Substitutions in a nanobody against a tRNA synthetase domain protein

The target is a methionyl/leucyl tRNA synthetase domain-containing protein from unclassified Elusimicrobiota.

Target sequence: MFRVEVKCPRCGKSLMDKKHLIDGKPSIAVKLTYAGKNAMLYLSSIYGSYSVRTDLNIPKSKIAGFRCPHCDADLKSTRKCDICNAQMVAFDLKEGGQVQICSRRGCKKHIVEFENPQTELEAFYKSYIKAYGE

Starting nanobody, numbered sequentially along the chain: QVQLQESGGGVVGPGGSLRLACAFSGRTIDDFAMAWFRQTPGEERDFVAAIGSLSGKTSYGDFVEGRFTITRDNAKNTVNLQMNFLKPEDTADYYCAALDRGGEHFGELYWGQGTQVTVSS

The two are predicted to dock like this:
Amino acid sequence: MFRVEVKCPRCGKSLMDKKHLIDGKPSIAVKLTYAGKNAMLYLSSIYGSYSVRTDLNIPKSKIAGFRCPHCDADLKSTRKCDICNAQMVAFDLKEGGQVQICSRRGCKKHIVEFENPQTELEAFYKSYIKAYGE
Amino acid sequence: QVQLQESGGGVVGPGGSLRLACAFSGRTIDDFAMAWFRQTPGEERDFVAAIGSLSGKTSYGDFVEGRFTITRDNAKNTVNLQMNFLKPEDTADYYCAALDRGGEHFGELYWGQGTQVTVSS
């Protein structure tokens, strides 16, 4: 598992929150909306972790809204989750690339793309050779 | 279970063109960064081209020099490599690779069986 640092795809401001730790690391902080109510959502910055904290009770399987706490931009993407068909939510990676998560409460779908697919593929190939030998 | 099957390899003269295809099955290609690597006997696989999982951003190995184009077709669950202006140095086995960018199997790397490209001088 690895840690990500993210920013808003619209305004470019960091979404990291050092005051609210999840899994011992600064959280990803966004505004969560449901049924006319809103609250902050704090997500783990560890990719693959599902640890979260929020004061907004959303029933399991319901779709929530996700907005930037700085510019109030809607963070939804054009991609649909292949598990549950809800819209994905996008965050830009600080170093380039993007991570997306599902907007449905309880769905664990994530996907990431780093800025340079060559570097990504070569790094995983070298790790694969090291782990499995020849 | 993920499976990759390459096709389109063959013999061509210098300056010729080939189009490689990789059929992806078992899951949707949408969650994968896709790539082509090539290998000559006794060597590690060399990076040829890659296309990202989300944006479709592409990268190419330096030796490609603008001659190859990788594309993906998520509706057909395929990835292709158009190879133009082929040189004898491009002779190799070409492998399709898929890198899982999704949740449960993140970071798993899958390979096809390879397809031979021979550029006869």

Every structure and outcome here comes from prediction, and none has been measured.

What happens if the nanobody takes Asp31→Gly in CDR1, Ala50→Asp in CDR2 and Leu109→Glu in CDR3? The mutant is inferior to the starting design by the score, and no reliable binding pose emerges. Asp31 had salt bridges to target Arg79 and Lys109, Ala50 lay against target Pro117, and Leu109 against target Tyr125 and Tyr128. Putting charges at two nonpolar contacts is plausibly costly, though the three effects cannot be separated.

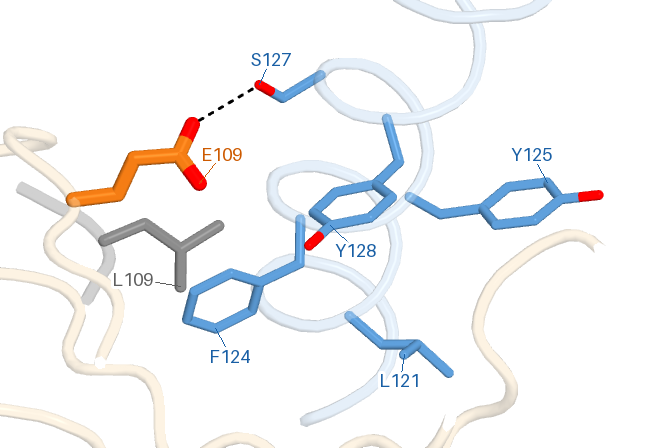
Leu109→Glu near target Tyr125 and Tyr128, with the old side chain gray, the new one orange and target residues blue. Throughout, dashed lines are the polar contacts of just the one model drawn; a bond that most other predictions lack is treated as absent in the text.

How does Leu54→Met in CDR2 fare alone? By the score it is inferior, so the starting design remains the current lead. Methionine keeps leucine's contacts with target Gln98, Gln100 and Ile111 through Glu113, but loses Arg79. A branched side chain may fill this site better.

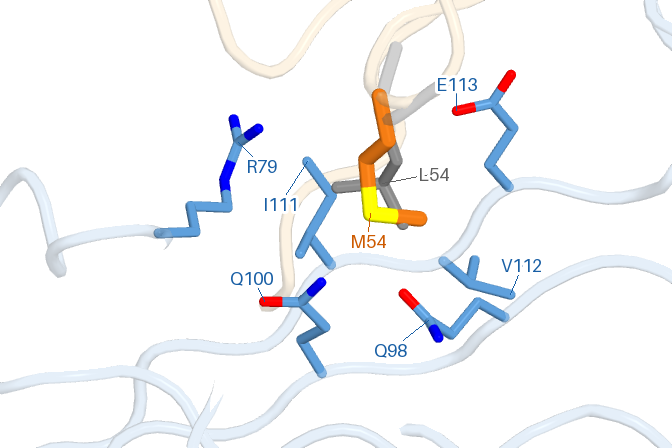
Leu54→Met among target Arg79, Gln98, Gln100 and Ile111.

What about Asp30→Ser in CDR1 with Ser55→Leu in CDR2? This mutant is superior by the score and becomes the current lead. Ser30 keeps the backbone hydrogen bond to target Arg79 and adds another. Leu55 trades a side-chain hydrogen bond to target Glu113 for packing against Gly97, Gln98 and Glu113, while three neighboring nanobody residues gain backbone bonds to that glutamate. Either substitution could be responsible.

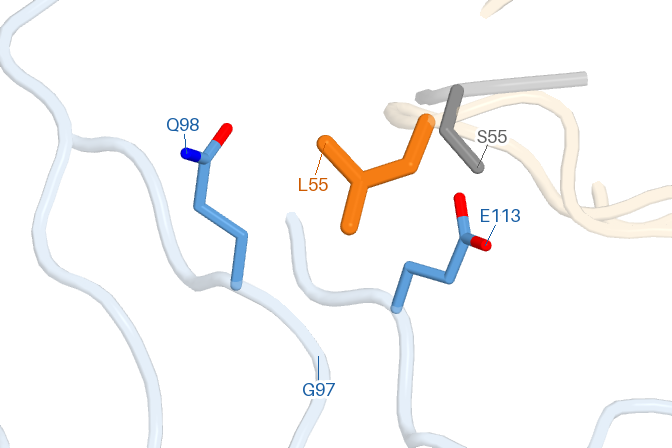
Ser55→Leu beside target Gly97, Gln98 and Glu113.

Does it help to add Ser59→His in CDR2 and Gly102→Asn in CDR3? The score ranks the pair inferior to the current lead. Asn102 gains contact with target Ile111, which glycine only grazed. His59 rests against target Asn116 and Pro117 but lacks serine's hydrogen bond to the Gln118 backbone, perhaps the more important change.

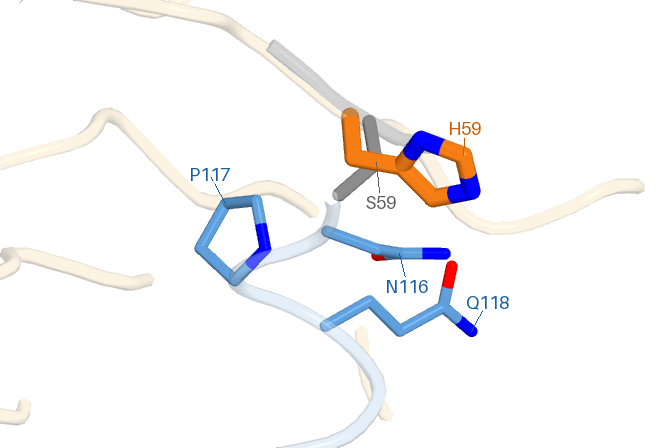
Ser59→His beside target Asn116, Pro117 and Gln118.

What does a charge reversal in CDR3, Arg101→Glu, do? It proves superior by the score and is carried forward. The salt bridge to target Glu120 disappears, while the backbone bonds to target Tyr47 and Val112 stay. Nanobody Gly103 gains a backbone bond to target His110, and nanobody Phe106 reaches target Phe114. The loop may settle better, but the local charges do not explain the gain.

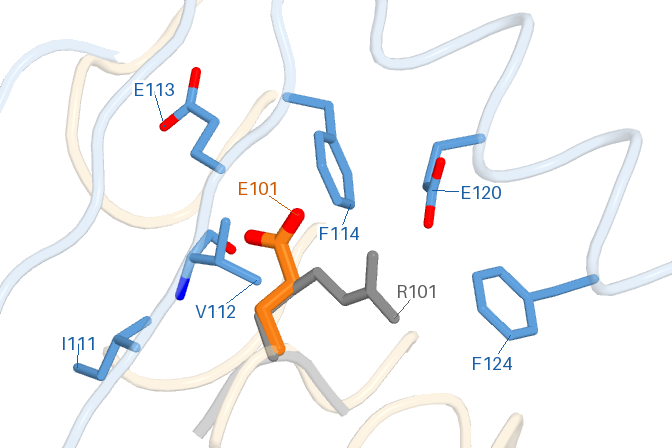
Arg101→Glu near target Val112, Glu113 and Glu120.

Suppose that position changes again, Glu101→Leu, along with Ser53→Ala in CDR2? The result is inferior by the score. Ala53 preserves serine's backbone bonds to target Arg79 and Glu113, and Leu101 keeps its own backbone bonds while shifting its packing from target Val112 to Ile111 and Glu113. Nanobody Leu54 and Leu55 each lose a contact, but no clear cause stands out.

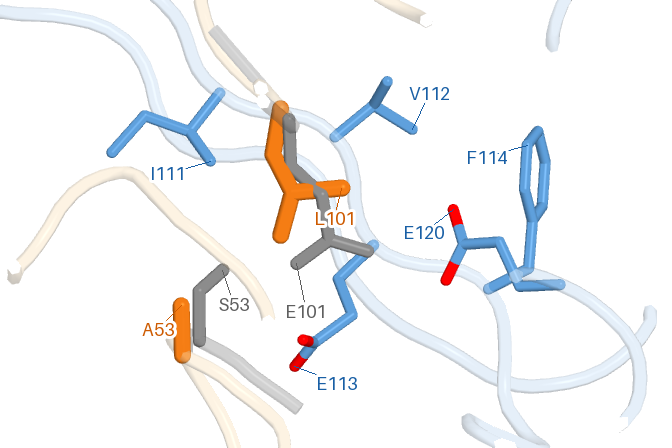
Glu101→Leu and Ser53→Ala, with target Ile111, Val112 and Glu113.

How do Ala50→Gly and Ser53→Phe in CDR2 fare with Gly107→Ser in CDR3? They are far inferior by the score. Ser107 gains contact with target Phe124, but Gly50 lacks the methyl group that met target Pro117 and Leu121. Phe53 leans on target Arg79 without the former backbone bond to it. A gap at one site and crowding at another could both contribute.

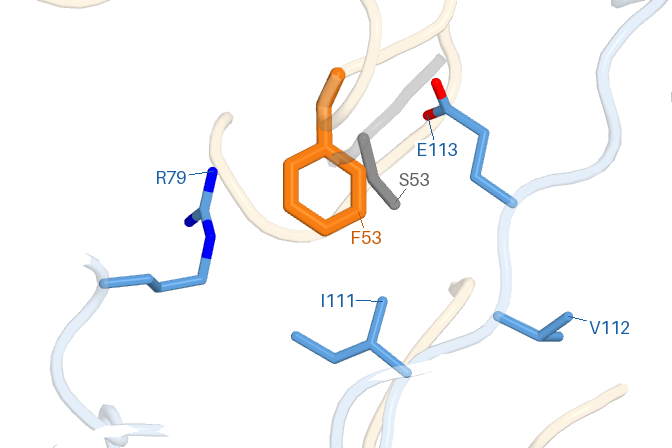
Ser53→Phe near target Arg79 and Glu113.

What if three side chains grow, through Ser30→Arg, Ala50→Leu and Leu55→Tyr? By the score the mutant is far inferior, and the prediction cannot place it with confidence. Arg30 puts a positive charge where serine bonded to target Arg79. The others add bulk at existing contacts with target Pro117 and Leu121, and with Gly97 and Gln98. Repulsion or crowding is possible, but without a pose neither can be checked.

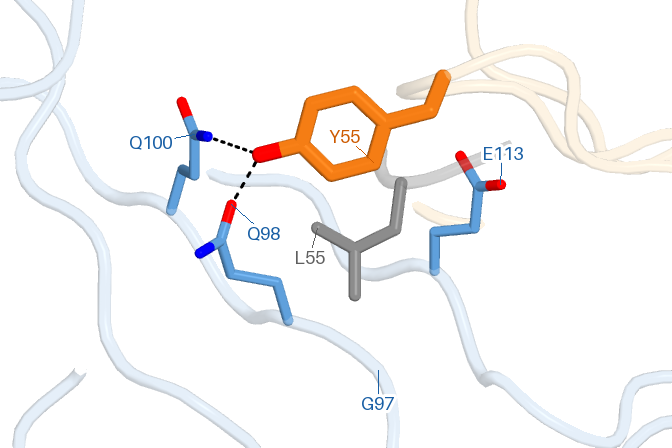
Leu55→Tyr near target Gly97, Gln98 and Glu113.

And Leu54→Arg in CDR2 with Phe106→His in CDR3? The score puts this mutant far below the current lead. Of leucine's broad packing, Arg54 retains only target Ile111, and its charge sits near target Lys109. Phe106 lay among target Phe2, Tyr47, Val112, Phe114 and Phe124, whereas histidine merely brushes Tyr47 and Gly48. Both sites appear to prefer hydrophobic side chains.

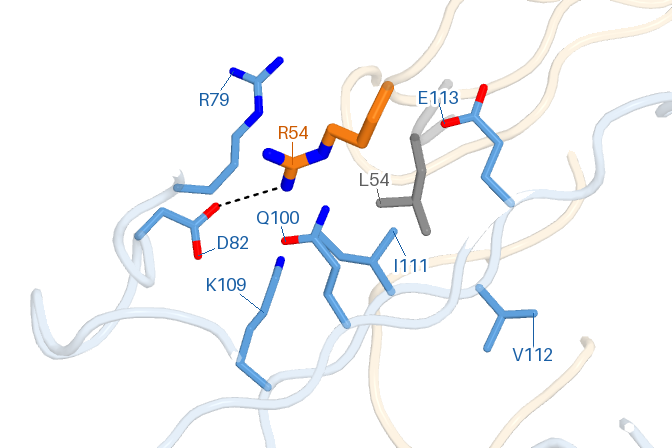
Leu54→Arg near target Arg79, Lys109 and Ile111.

What comes of combining Ser30→Asn, Ser53→Asp and Leu54→Met? The score is about level, and the current lead stays. Asp53 forms a salt bridge with target Arg79, while Asn30 and Met54 largely let go of that residue. Since methionine was inferior alone, the new charge pairing may be offsetting a loss.

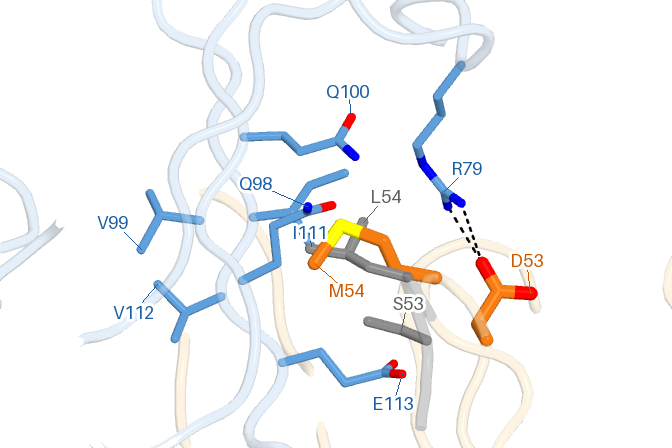
Leu54→Met and Ser53→Asp, with target Arg79, Gln98 and Glu113.

How about Thr28→Asn and Asp31→Tyr in CDR1, together with Ser53→Ala? Superior by the score, this mutant becomes the current lead. Asn28 hydrogen-bonds to target Asp82, which threonine hardly reached. Tyr31 gives up a salt bridge to target Lys109 but removes a negative charge beside Asp82, bonds to its backbone, and lies against Lys109 and Ile111. Ala53 keeps the same backbone bonds and also appeared in an inferior mutant, so CDR1 is the likelier source of the gain.

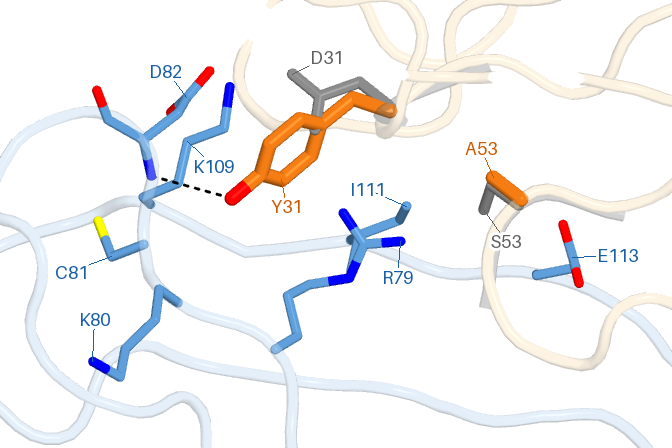
Asp31→Tyr and Ser53→Ala, with target Arg79, Asp82, Lys109 and Ile111.

Does shortening a CDR3 acid, Glu104→Asp, matter? The score is essentially unchanged, and the substitution is not kept. Glutamate had no consistent target contact, and aspartate finds a hydrogen bond to target Tyr50. Such a peripheral bond may gain little over bonding to water.

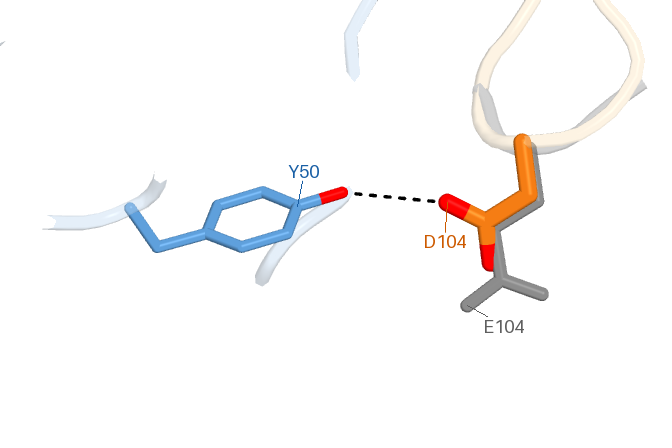
Glu104→Asp beside target Tyr50.

What about its neighbor, with Gly103→Trp? This substitution is far inferior by the score. Tryptophan touches target Tyr47, Tyr50 and His110, but glycine's backbone bonds to Tyr47 and His110 are gone, and CDR1 contacts with target Arg79 and Asp82 are lost too. Glycine probably lets the loop approach closely enough to pair backbone with backbone.

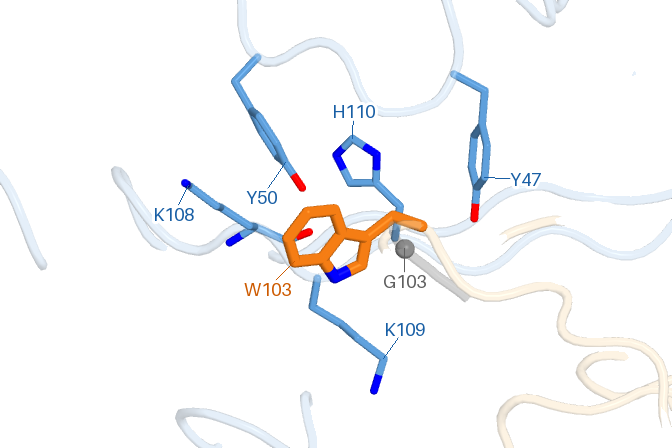
Gly103→Trp beside target Tyr47, Tyr50 and His110.

Is Glu104→Asp any different alongside His105→Asn? By the score the mutant is about even with the current lead, which stays. Asp104 again bonds to target Tyr50, and neither residue at nanobody position 105 holds a lasting contact. This stretch of CDR3 seems to tolerate conservative change.

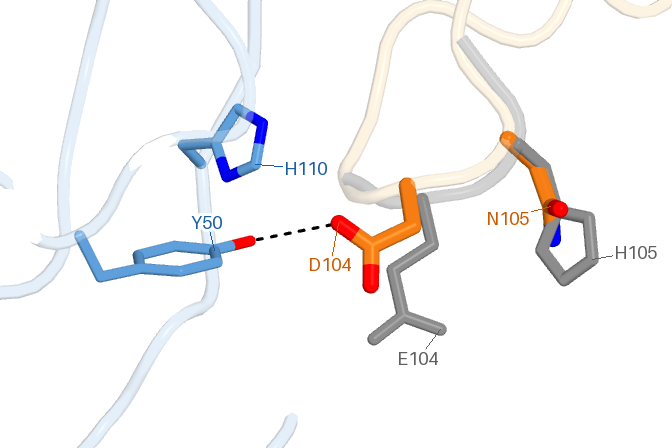
Glu104→Asp and His105→Asn, with target Tyr50 and His110.

What follows from Ser59→Asp, Gly103→Glu and Leu109→Phe? The trio is far inferior by the score. Asp59 loses the hydrogen bond to target Asn116. Glu103 gains a salt bridge to target Lys109 but gives up backbone-to-backbone pairing with His110, as tryptophan did. Phe109 shifts from target Tyr128 toward Leu121 and Phe124, and nanobody framework residues Phe37 and Phe47 lose Leu121, possibly through crowding.

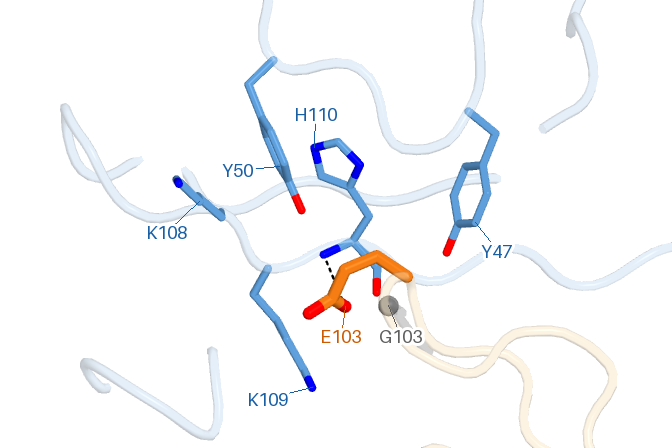
Gly103→Glu beside target Tyr47, Lys109 and His110.

How does the complex take Ala33→Pro in CDR1 with Ser59→Arg and Phe106→Leu? The score rates it far inferior, and the pose moves. Pro33 now meets target Phe124, and Arg59 exchanges serine's bonds to target Asn116 and Gln118 for one to the Phe114 backbone. Leu106 leaves the aromatic cluster for target Gly48. Losing that anchor may matter, although proline could also reshape CDR1.

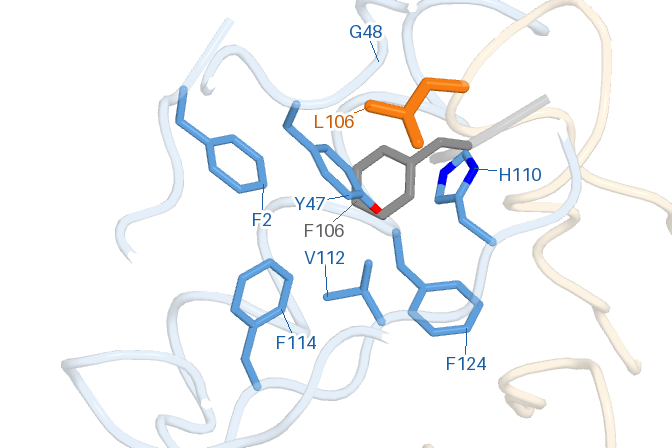
Phe106→Leu near target Phe2, Tyr47, Gly48 and Phe114.

What about Gly52→Ser and Leu55→Arg in CDR2, with Leu99→Lys in CDR3? By the score, this is far inferior to the current lead. Ser52 adds a hydrogen bond to target Glu113, and Arg55 forms salt bridges with Glu113 and Glu115 while losing Gln98. Lys99 loses target Glu120 and holds a charge against Leu121 and Phe124, where leucine sat. That mismatch may outweigh the new polar contacts.

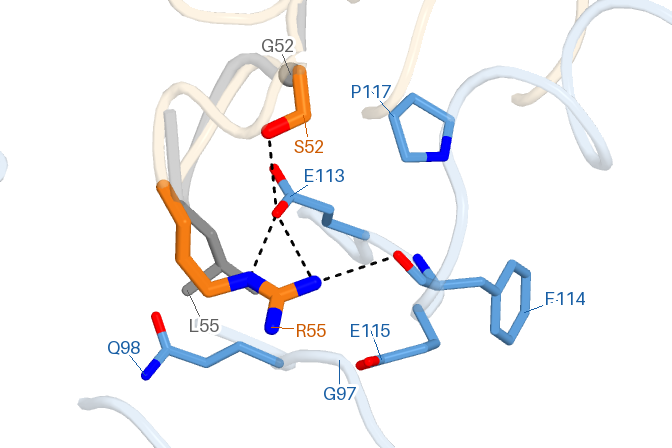
Leu55→Arg and Gly52→Ser near target Gly97, Glu113 and Glu115.

And what of Tyr31→Lys with Leu55→Val? The mutant is far inferior by the score and yields no dependable pose. Lysine replaces the ring that lay against target Asp82, Lys109 and Ile111, and might repel Lys109. Valine may be too short to reach target Gly97 and Gln98 as leucine did. Both explanations remain guesses.

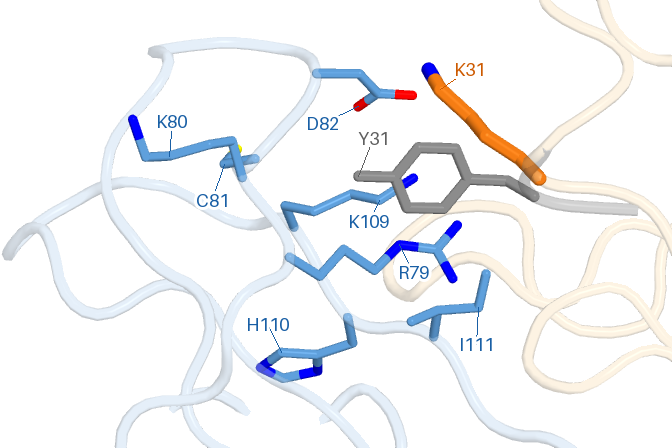
Tyr31→Lys near target Asp82, Lys109 and Ile111.

The best design overall carries Thr28→Asn, Asp30→Ser, Asp31→Tyr, Ser53→Ala, Ser55→Leu and Arg101→Glu. It is far superior to the start by the score, and its interface is predicted with confidence.

Its sequence is: QVQLQESGGGVVGPGGSLRLACAFSGRNISYFAMAWFRQTPGEERDFVAAIGALLGKTSYGDFVEGRFTITRDNAKNTVNLQMNFLKPEDTADYYCAALDEGGEHFGELYWGQGTQVTVSS

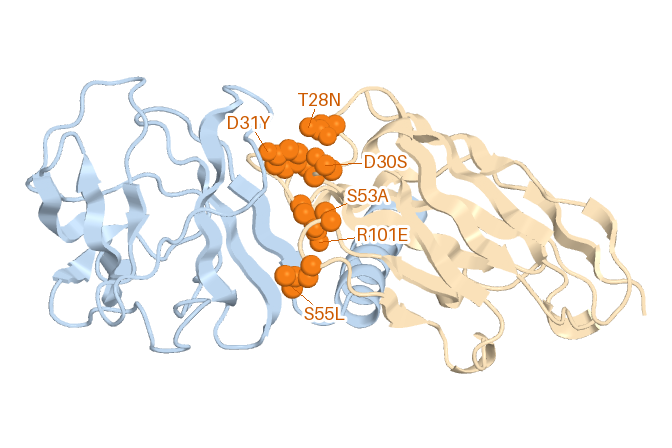
The whole final complex, with the target pale blue, the nanobody pale orange and side chains that differ from the start as orange spheres.

So what does this target want from a binder? Along the target strand from His110 to Phe114, the predictions favor backbone hydrogen bonds, supplied by nanobody positions 53 to 55, 101 and 103. Single substitutions support glycine at 103, leucine over methionine at 54, and glutamate over arginine at 101, the last despite nearby target acids.

The remaining preferences rest on contacts and combined substitutions. Around target Arg79, Asp82 and Lys109, the predictions favor neutral hydrogen-bonding side chains at nanobody positions 28 and 30 and tyrosine at 31. They also favor leucine at 55, a small serine at 59, and phenylalanine at 106 for the target's aromatic cluster. The target helix bearing Pro117, Leu121, Phe124, Tyr125 and Tyr128 suits hydrophobic partners: nanobody Ala50, Leu99 and Leu109, backed by framework Phe37, Phe47 and Trp111.

The predictions argue against charges at those hydrophobic positions, added bulk at 50 or 103, and trading close packing or backbone pairing for a new salt bridge.